# Redesigning a nanobody against a CRM domain-containing protein

Our target is a CRM domain-containing protein from Longimonas.

Target sequence: MADTPSLTSKQRAFLRGASHDLDPVVRIGDSGLTDAVVAAVEEAFNTRELLKVKTLGASPNEVHALSDDLLARLDADESPVHVVQVIGSIMILYRPFPEEPELELP

Starting nanobody, numbered sequentially along the chain: EVQLVESGGGLVQAGDSLRLSCTASGRTLSTDRVAWFRQAPGKEREFVSVIKAYTGSTDYADSVRGRFSISADSAKNTVYLQMNSLKPEDTAVYYCAVVPPGTRSNPFLPSGYDHWGQGTQVTVSS

Co-folded model of the target and the binder:
């Protein structure tokens, strides 16, 4: 947990490109980071390694803070969760499947 | 909006070749998992071939292995199915299908894919 490996610059660029056409799977609204939102993100990770979460009305600093809070609440026991990018109101998250990842990173 | 358009189908004789094309708009295919399926009258859609262009990984149904070849041209955002030594049994509507990168789903089943084209008819006469 403490020493989660960082994505390389090349891996991060690949993941940004791969995420370009993805639709957000979850929205964080006025109620913020509720248990239901966290559960929805966990459910999405069951079948996807790369996903977008859209925030409604958050400033860039608020989106960064939300991403930190979300990562702290997500299951990372078998595989680390990475924030690939925060852009506008969207955070892009990556959690590789622990055995045989679906995405083959450069 | 995502659209997949198949082309290249037609009526040919046994032993002939055809090349099918699947061109996408609204998404970039290079990191998707892209597959061809086919459906003969009265039958369920069946897997034909699959590609992940960014790794070069491909696979084929046993009934077409050695005769069909799947490839991609990322510059044209297009996936091809080269079909050689066609048989009457290959007669079907051919569909391309995609699922976004990073999705774990069965690559050999239609349920493993999110977006589908309208299909192109291939008819192989004796």
């Amino acid at each position: 947990m403490a020493d989660t490996p960082s994505l390389t610059s090349k891996q991060r660029a690949f993941l940004r490109g791969a995420s370009h056409d993805l639709d957000p799977v979850v929205r964080i609204g006025d109620s913020g980071l509720t248990d239901a939102v966290v559960a929805a993100v966990e459910e999405a990770f069951n079948t996807r390694e790369l996903l977008k979460v859209k925030t409604l009305g958050a400033s860039p600093n608020e989106v960064h803070a939300l991403s930190d809070d979300l990562l702290a609440r997500l299951d990372a026991d078998e595989s680390p969760v990475h924030v690939v990018q925060v852009i506008g109101s969207i955070m892009i998250l990556y959690r590789p499947f622990p055995e045989e990842p679906e995405l083959e990173l450069p | 909006e995502v659209q997949l358009v198949e082309s290249g189908g037609g009526l040919v004789q046994a032993g002939d070749s055809l090349r099918l094309s699947c061109t996408a708009s609204g998404r970039t295919l290079s990191t998707d998992r892209v597959a061809w399926f086919r459906q003969a009258p009265g039958k369920e859609r069946e897997f034909v071939s699959v590609i992940k262009a960014y790794t070069g990984s491909t696979d084929y149904a046993d009934s077409v292995r050695g005769r069909f070849s799947i490839s991609a041209d990322s510059a044209k955002n297009t996936v091809y199915l080269q079909m050689n030594s066609l048989k009457p049994e290959d007669t079907a509507v051919y569909y391309c299908a995609v699922v976004p990168p990073g999705t774990r789903s069965n690559p050999f089943l239609p349920s493993g894919y999110d977006h589908w084209g309208q299909g192109t008819q291939v008819t192989v006469s004796s």

Every structure and binding effect we discuss is a computational prediction, not a measurement.

## 1. Position 102

We begin with asparagine in place of the binder's Gly102. Predicted effect on affinity: strongly detrimental. This CDR3 glycine hydrogen-bonds, backbone to backbone, with target Glu49, whereas the candidate cannot be placed reliably. Perhaps a side chain crowds that close approach.

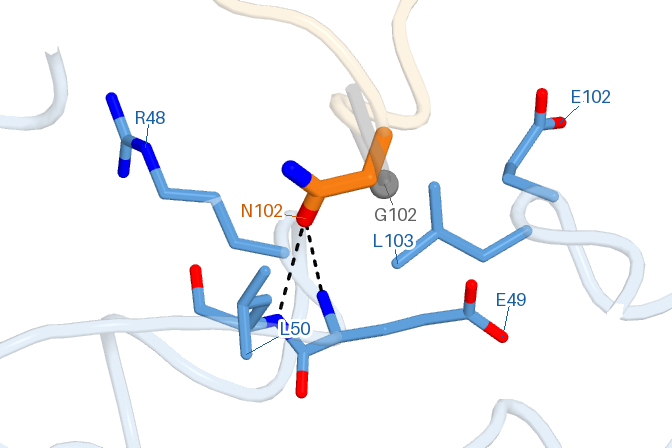
Asparagine (orange) replaces Gly102 (gray) near target Arg48, Glu49 and Leu50 (blue). These views use one predicted model apiece and draw its polar contacts as dashes; the text goes by what most predictions agree on, which may be fewer bonds.

## 2. Positions 101 and 103

From what the model says, phenylalanine in place of Pro101, with tyrosine in place of Thr103, likely diminishes binding greatly. The proline rests on target Ala18, and the threonine grazes target Thr47, Arg48 and Glu102. With both enlarged, no convincing complex emerges, and we cannot apportion blame.

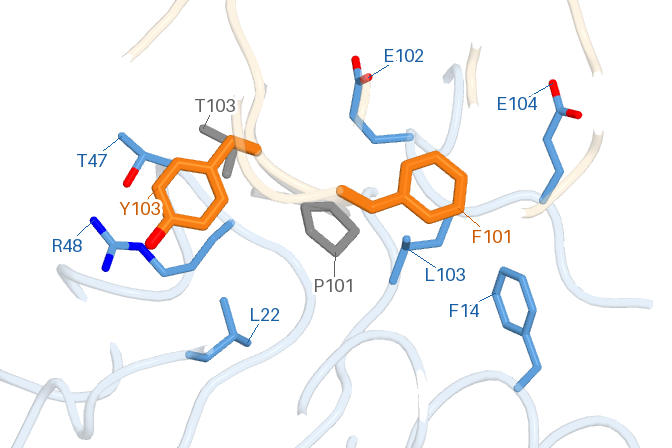
Phenylalanine and tyrosine replace Pro101 and Thr103 near target Phe14, Leu22 and Arg48.

## 3. Positions 54 and 101

Consider phenylalanine in place of both Tyr54 and Pro101. Relative to the best design so far, predicted affinity is sharply lowered. Tyr54, in CDR2, lies against target Phe14 and Glu104 and hydrogen-bonds to the latter's backbone. The new binding position is uncertain, so contacts cannot explain the drop.

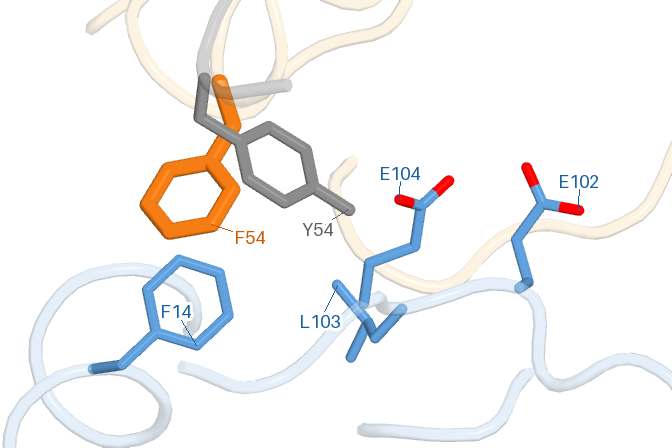
Phenylalanine replaces Tyr54, overlaid on the earlier pose beside target Phe14 and Glu104.

## 4. Positions 27 and 100

Engineered in together, serine in place of Arg27 and histidine in place of Pro100 loosen predicted binding. Histidine keeps the proline's contact with target Leu22. In CDR1, however, the short serine scarcely reaches target Asp21, where arginine rested, and binder Thr28 loses its backbone hydrogen bond to that aspartate. Either replacement could be responsible.

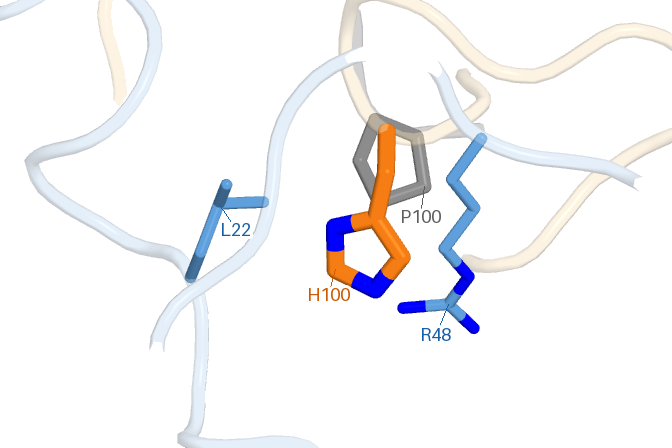
Histidine replaces Pro100 near target Leu22 and Arg48.

## 5. Positions 103 and 108

Next comes isoleucine in place of Thr103, with tyrosine in place of Phe108. Predicted effect on affinity: beneficial. Isoleucine settles against target Arg48, which threonine only brushed, while neither residue at 108 makes lasting target contact. Nonpolar packing along the arginine is a plausible reason, though the replacements come as a pair. We carry both forward.

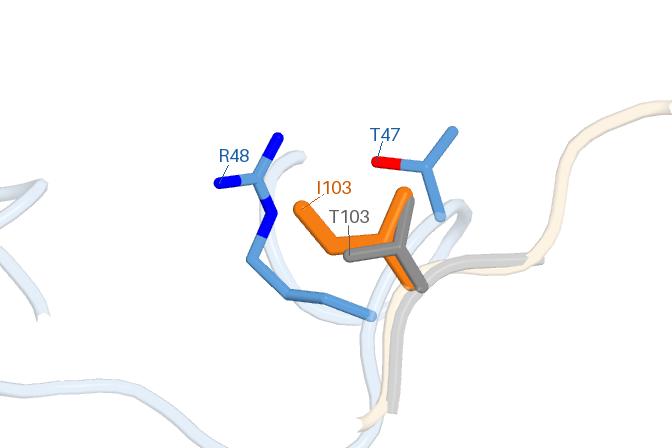
Isoleucine replaces Thr103 beside target Thr47 and Arg48.

## 6. Position 55

According to the model, serine in place of Thr55 likely enhances binding. This CDR2 serine keeps threonine's contact with target Glu104 and adds a hydrogen bond, perhaps because its hydroxyl turns more freely without the neighbouring methyl. Contacts also come and go in CDR1 and CDR3, so the cause may be wider. We keep the serine.

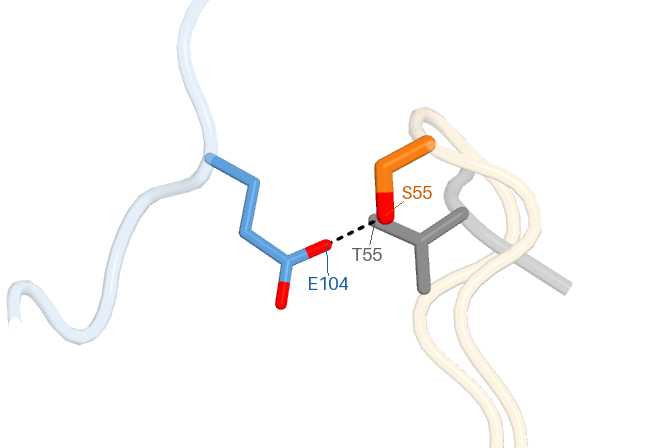
Serine replaces Thr55 beside target Glu104.

## 7. Position 103

Consider valine in place of Ile103. Against the best design so far, computed affinity is essentially unchanged. The shorter valine only skims target Arg48, which suggests that snug packing there is dispensable. Isoleucine stays.

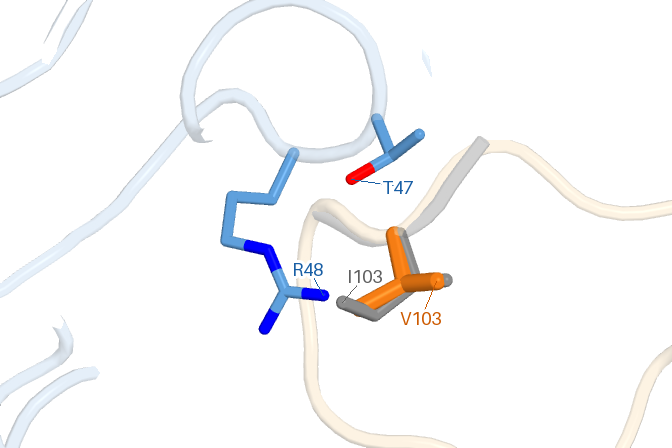
Valine replaces Ile103 near target Thr47 and Arg48.

## 8. Position 33

Built into the best design so far, asparagine in place of Arg33 greatly loosens modelled binding. This CDR1 arginine forms a salt bridge with target Glu102. Asparagine, short and neutral, finds no steady partner, and binder Lys52 also loses its hydrogen bond to that glutamate's backbone.

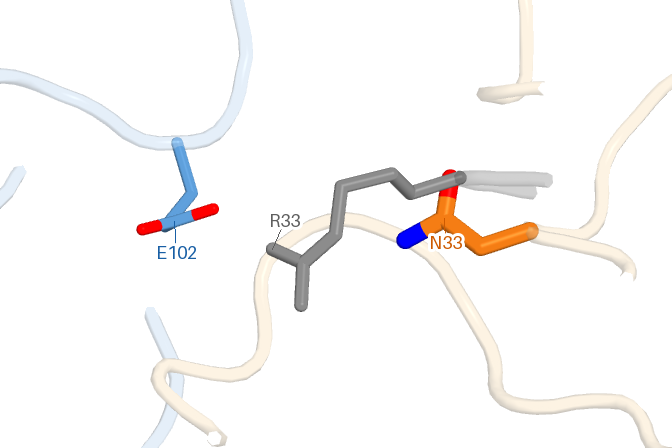
Asparagine replaces Arg33 near target Glu102.

## 9. Position 104

Now take methionine in place of Arg104, in CDR3. Expected effect on affinity: strongly detrimental. Methionine retains the backbone bond to target Thr47 and the packing against Thr47 and Phe97, but loses the hydrogen bond to target Asn46's backbone. Arginine's polar tip seems to matter, although binder Thr28 and Tyr54 lose hydrogen bonds too.

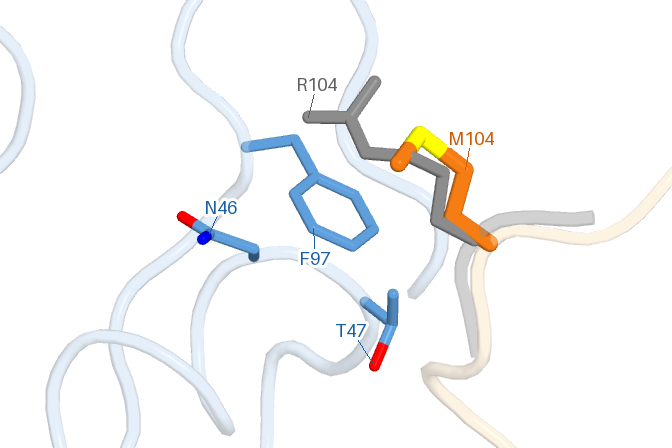
Methionine replaces Arg104 among target Asn46, Thr47 and Phe97.

## 10. Positions 54 and 57

The model suggests that phenylalanine in place of Tyr54, with arginine in place of Ser57, greatly diminishes binding. Arginine trades serine's hydrogen bond to target Glu104 for a salt bridge, while phenylalanine keeps target Phe14 but lets go of Glu104. The new charge pair apparently cannot compensate.

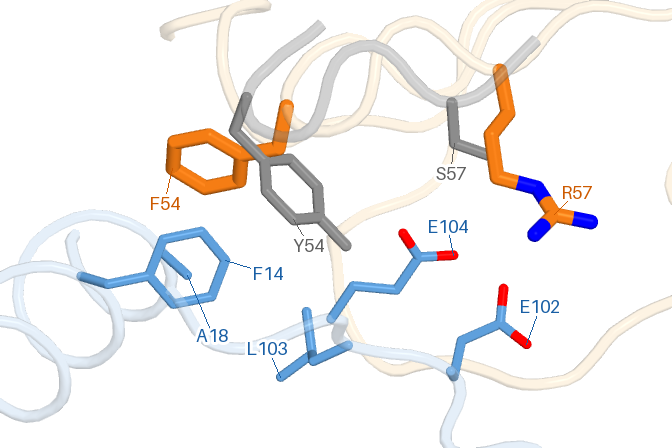
Phenylalanine and arginine replace Tyr54 and Ser57 near target Phe14 and Glu104.

## 11. Positions 102 and 104

Consider phenylalanine in place of Gly102 and lysine in place of Arg104. Predicted affinity falls far below the best design so far. The original residues pair their backbones with target Glu49 and Thr47, and the candidate finds no dependable pose. Crowding at the glycine's position is plausible, but lysine may contribute.

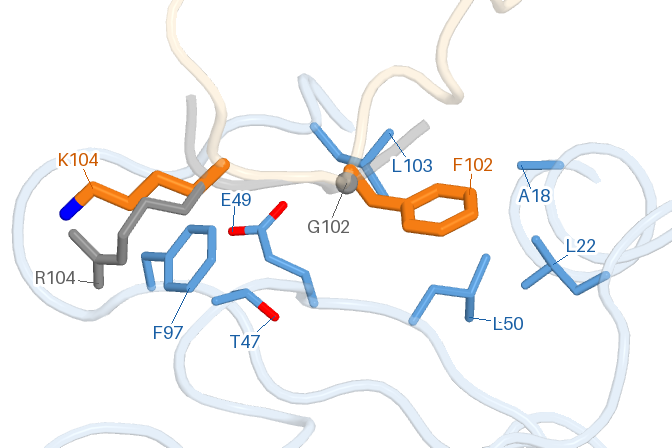
Phenylalanine and lysine replace Gly102 and Arg104 near target Thr47, Glu49 and Phe97.

## 12. Position 33

Introduced alone, serine in place of Arg33 is predicted to loosen binding severely. The salt bridge to target Glu102 disappears, and binder Lys52 and Tyr54 lose polar contacts along the same acidic loop. As with asparagine, we infer that this position needs reach and positive charge.

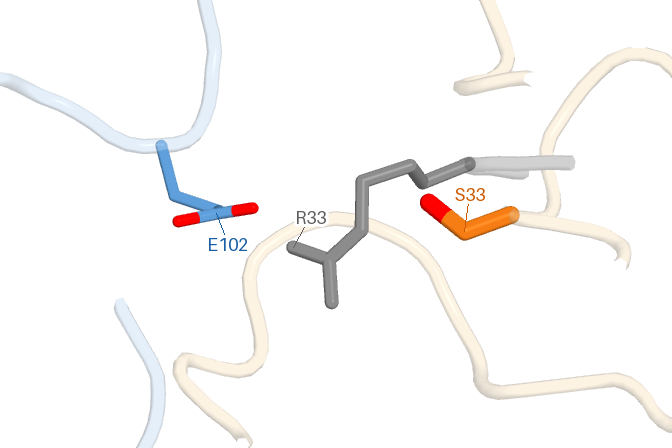
Serine replaces Arg33 near target Glu102.

## 13. Position 31

Here is tyrosine in place of Thr31, in CDR1. Computed effect on affinity: beneficial. Where threonine touched only target Ala18, tyrosine spreads across Phe14, Gly17 and Ala18. Small helix residues leave a shallow surface that probably suits a flat ring. Nearby, target Asp21 regains contact with binder Arg27 and loses a hydrogen bond with Thr28. The tyrosine goes forward.

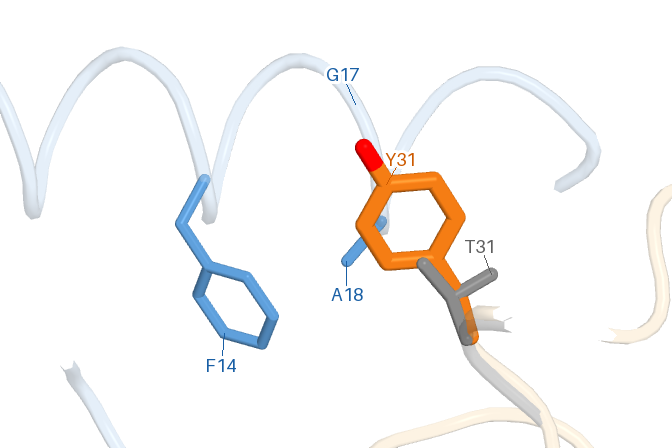
Tyrosine replaces Thr31 beside target Phe14, Gly17 and Ala18.

## 14. Position 55

From what the model says, glutamine in place of Ser55 likely diminishes binding. Glutamine still touches target Glu104 but drops the hydrogen bond, and binder Lys52 and Tyr54 lose their hold on that glutamate. The longer side chain may unsettle the whole cluster.

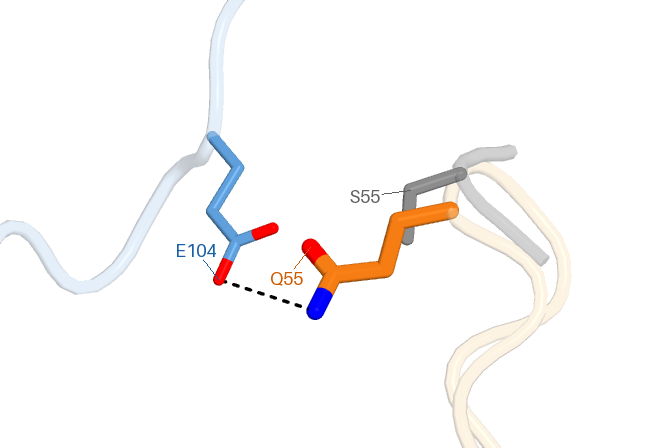
Glutamine replaces Ser55 beside target Glu104.

## 15. Positions 57 and 102

Consider threonine in place of Ser57, with leucine in place of Gly102. Expected affinity is much lower than for the best design so far, and no trustworthy complex appears. Ser57 by now hardly meets target Glu104, so suspicion falls on losing the glycine beside target Glu49, though this pair cannot prove it.

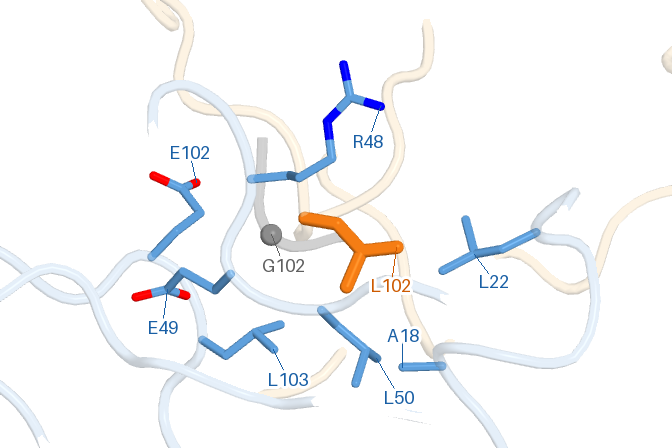
Leucine replaces Gly102 near target Leu22, Glu49 and Leu50.

## 16. Position 54

Engineered in by itself, phenylalanine in place of Tyr54 loosens predicted binding. This candidate isolates the hydroxyl. The ring still meets target Phe14, but its packing and backbone hydrogen bond with target Glu104 vanish, as do binder Ser55's contacts there. The hydroxyl probably helps hold CDR2 against that loop.

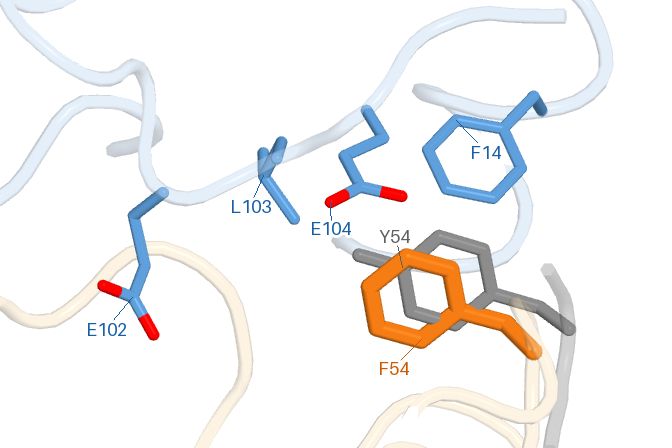
Phenylalanine replaces Tyr54 near target Phe14 and Glu104.

## 17. Positions 27 and 54

We turn to asparagine in place of Arg27 and aspartate in place of Tyr54. Modelled effect on affinity: strongly detrimental. The originals contact target Asp21, Phe14 and Glu104, but the candidate's placement is unresolved. We can only suspect the lost ring, or repulsion between aspartate and the target's glutamates.

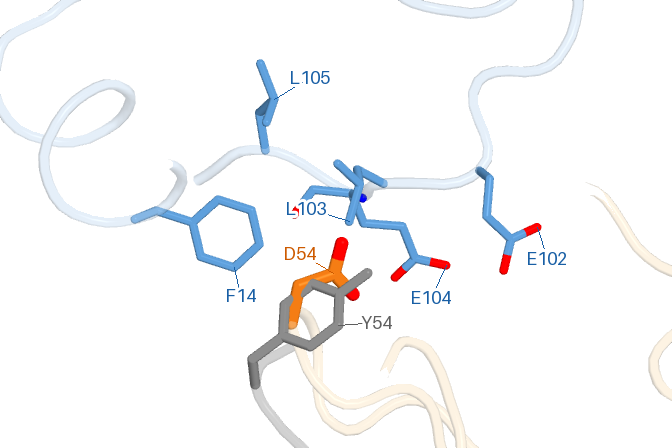
Aspartate replaces Tyr54, overlaid on the earlier pose near target Phe14, Glu102 and Glu104.

## 18. Positions 31 and 54

By the model's account, leucine in place of Tyr31, with histidine in place of Tyr54, likely diminishes binding greatly. Leucine covers target Phe14 and Ala18 but misses Gly17, while histidine keeps target Phe14 but misses Glu104. Both losses may count.

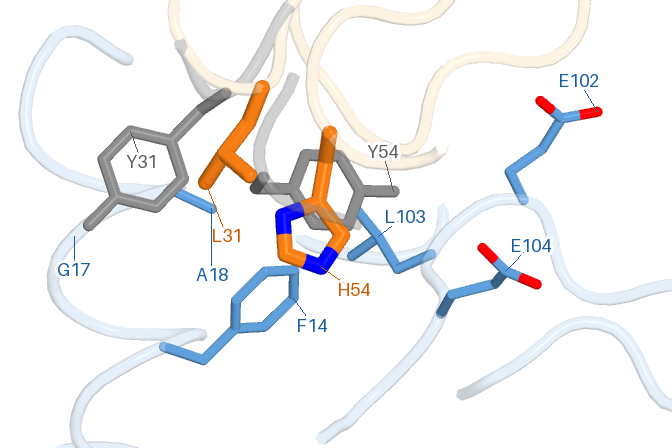
Leucine and histidine replace Tyr31 and Tyr54 near target Phe14, Gly17 and Glu104.

## 19. Positions 57 and 101

Consider arginine in place of Ser57 and phenylalanine in place of Pro101. Relative to the best design so far, predicted affinity drops steeply. Arginine gains a salt bridge to target Glu104, and phenylalanine meets target Phe14 and Leu103 instead of Ala18. Yet binder Lys52 and Tyr54 lose hydrogen bonds to the target backbone, so the new contacts may displace more valuable ones.

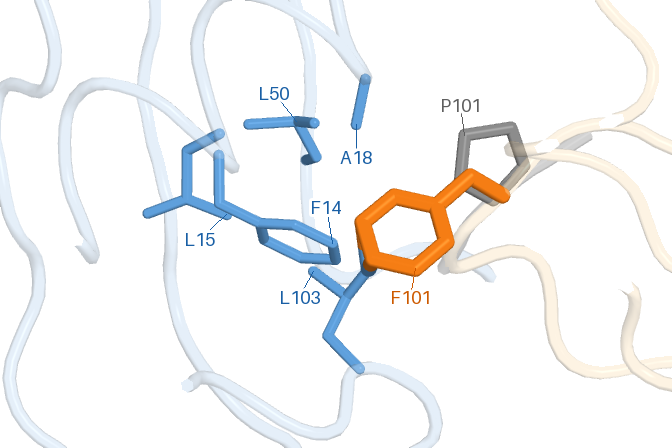
Phenylalanine replaces Pro101 among target Phe14, Ala18 and Leu103.

## What this target wants

Candidate 13 is the best overall, with a confidently modelled interface and predicted binding far better than at the start. It carries Tyr31, Ser55, Ile103 and Tyr108.

Final sequence: EVQLVESGGGLVQAGDSLRLSCTASGRTLSYDRVAWFRQAPGKEREFVSVIKAYSGSTDYADSVRGRFSISADSAKNTVYLQMNSLKPEDTAVYYCAVVPPGIRSNPYLPSGYDHWGQGTQVTVSS

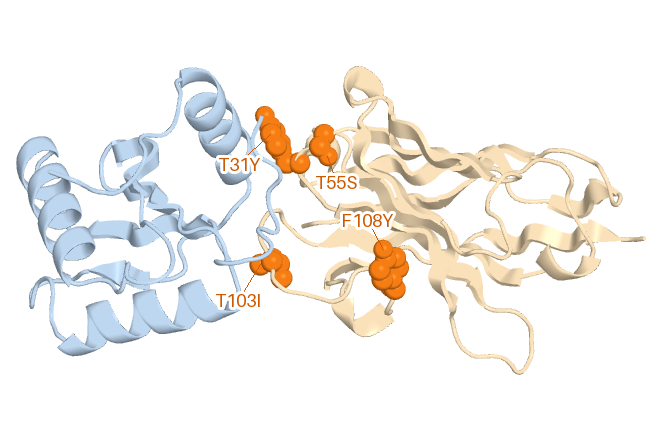
The final complex shows the target in pale blue, the binder in pale orange and the changed side chains as orange spheres.

At the target's acidic loop, around Glu102 and Glu104, the predictions favor long positive side chains, the binder's Arg33 and Lys52, although the lysine is never varied. Beside them they favor Tyr54, hydroxyl included, and a small hydrogen-bonding residue at 55.

Against the target helix bearing Phe14, Gly17 and Ala18, they favor a broad ring at binder position 31, with compact Pro101 retained. Along target Asn46 to Glu49, they favor the binder's Gly102 and Arg104, with isoleucine or valine between them. Binder Tyr108 has no demonstrated role of its own.

The predictions argue against a side chain at binder position 102, short neutral residues at 33 and, less certainly, a bulky ring at 101. They also caution against gaining a salt bridge at the cost of existing hydrogen bonds to the target's backbone.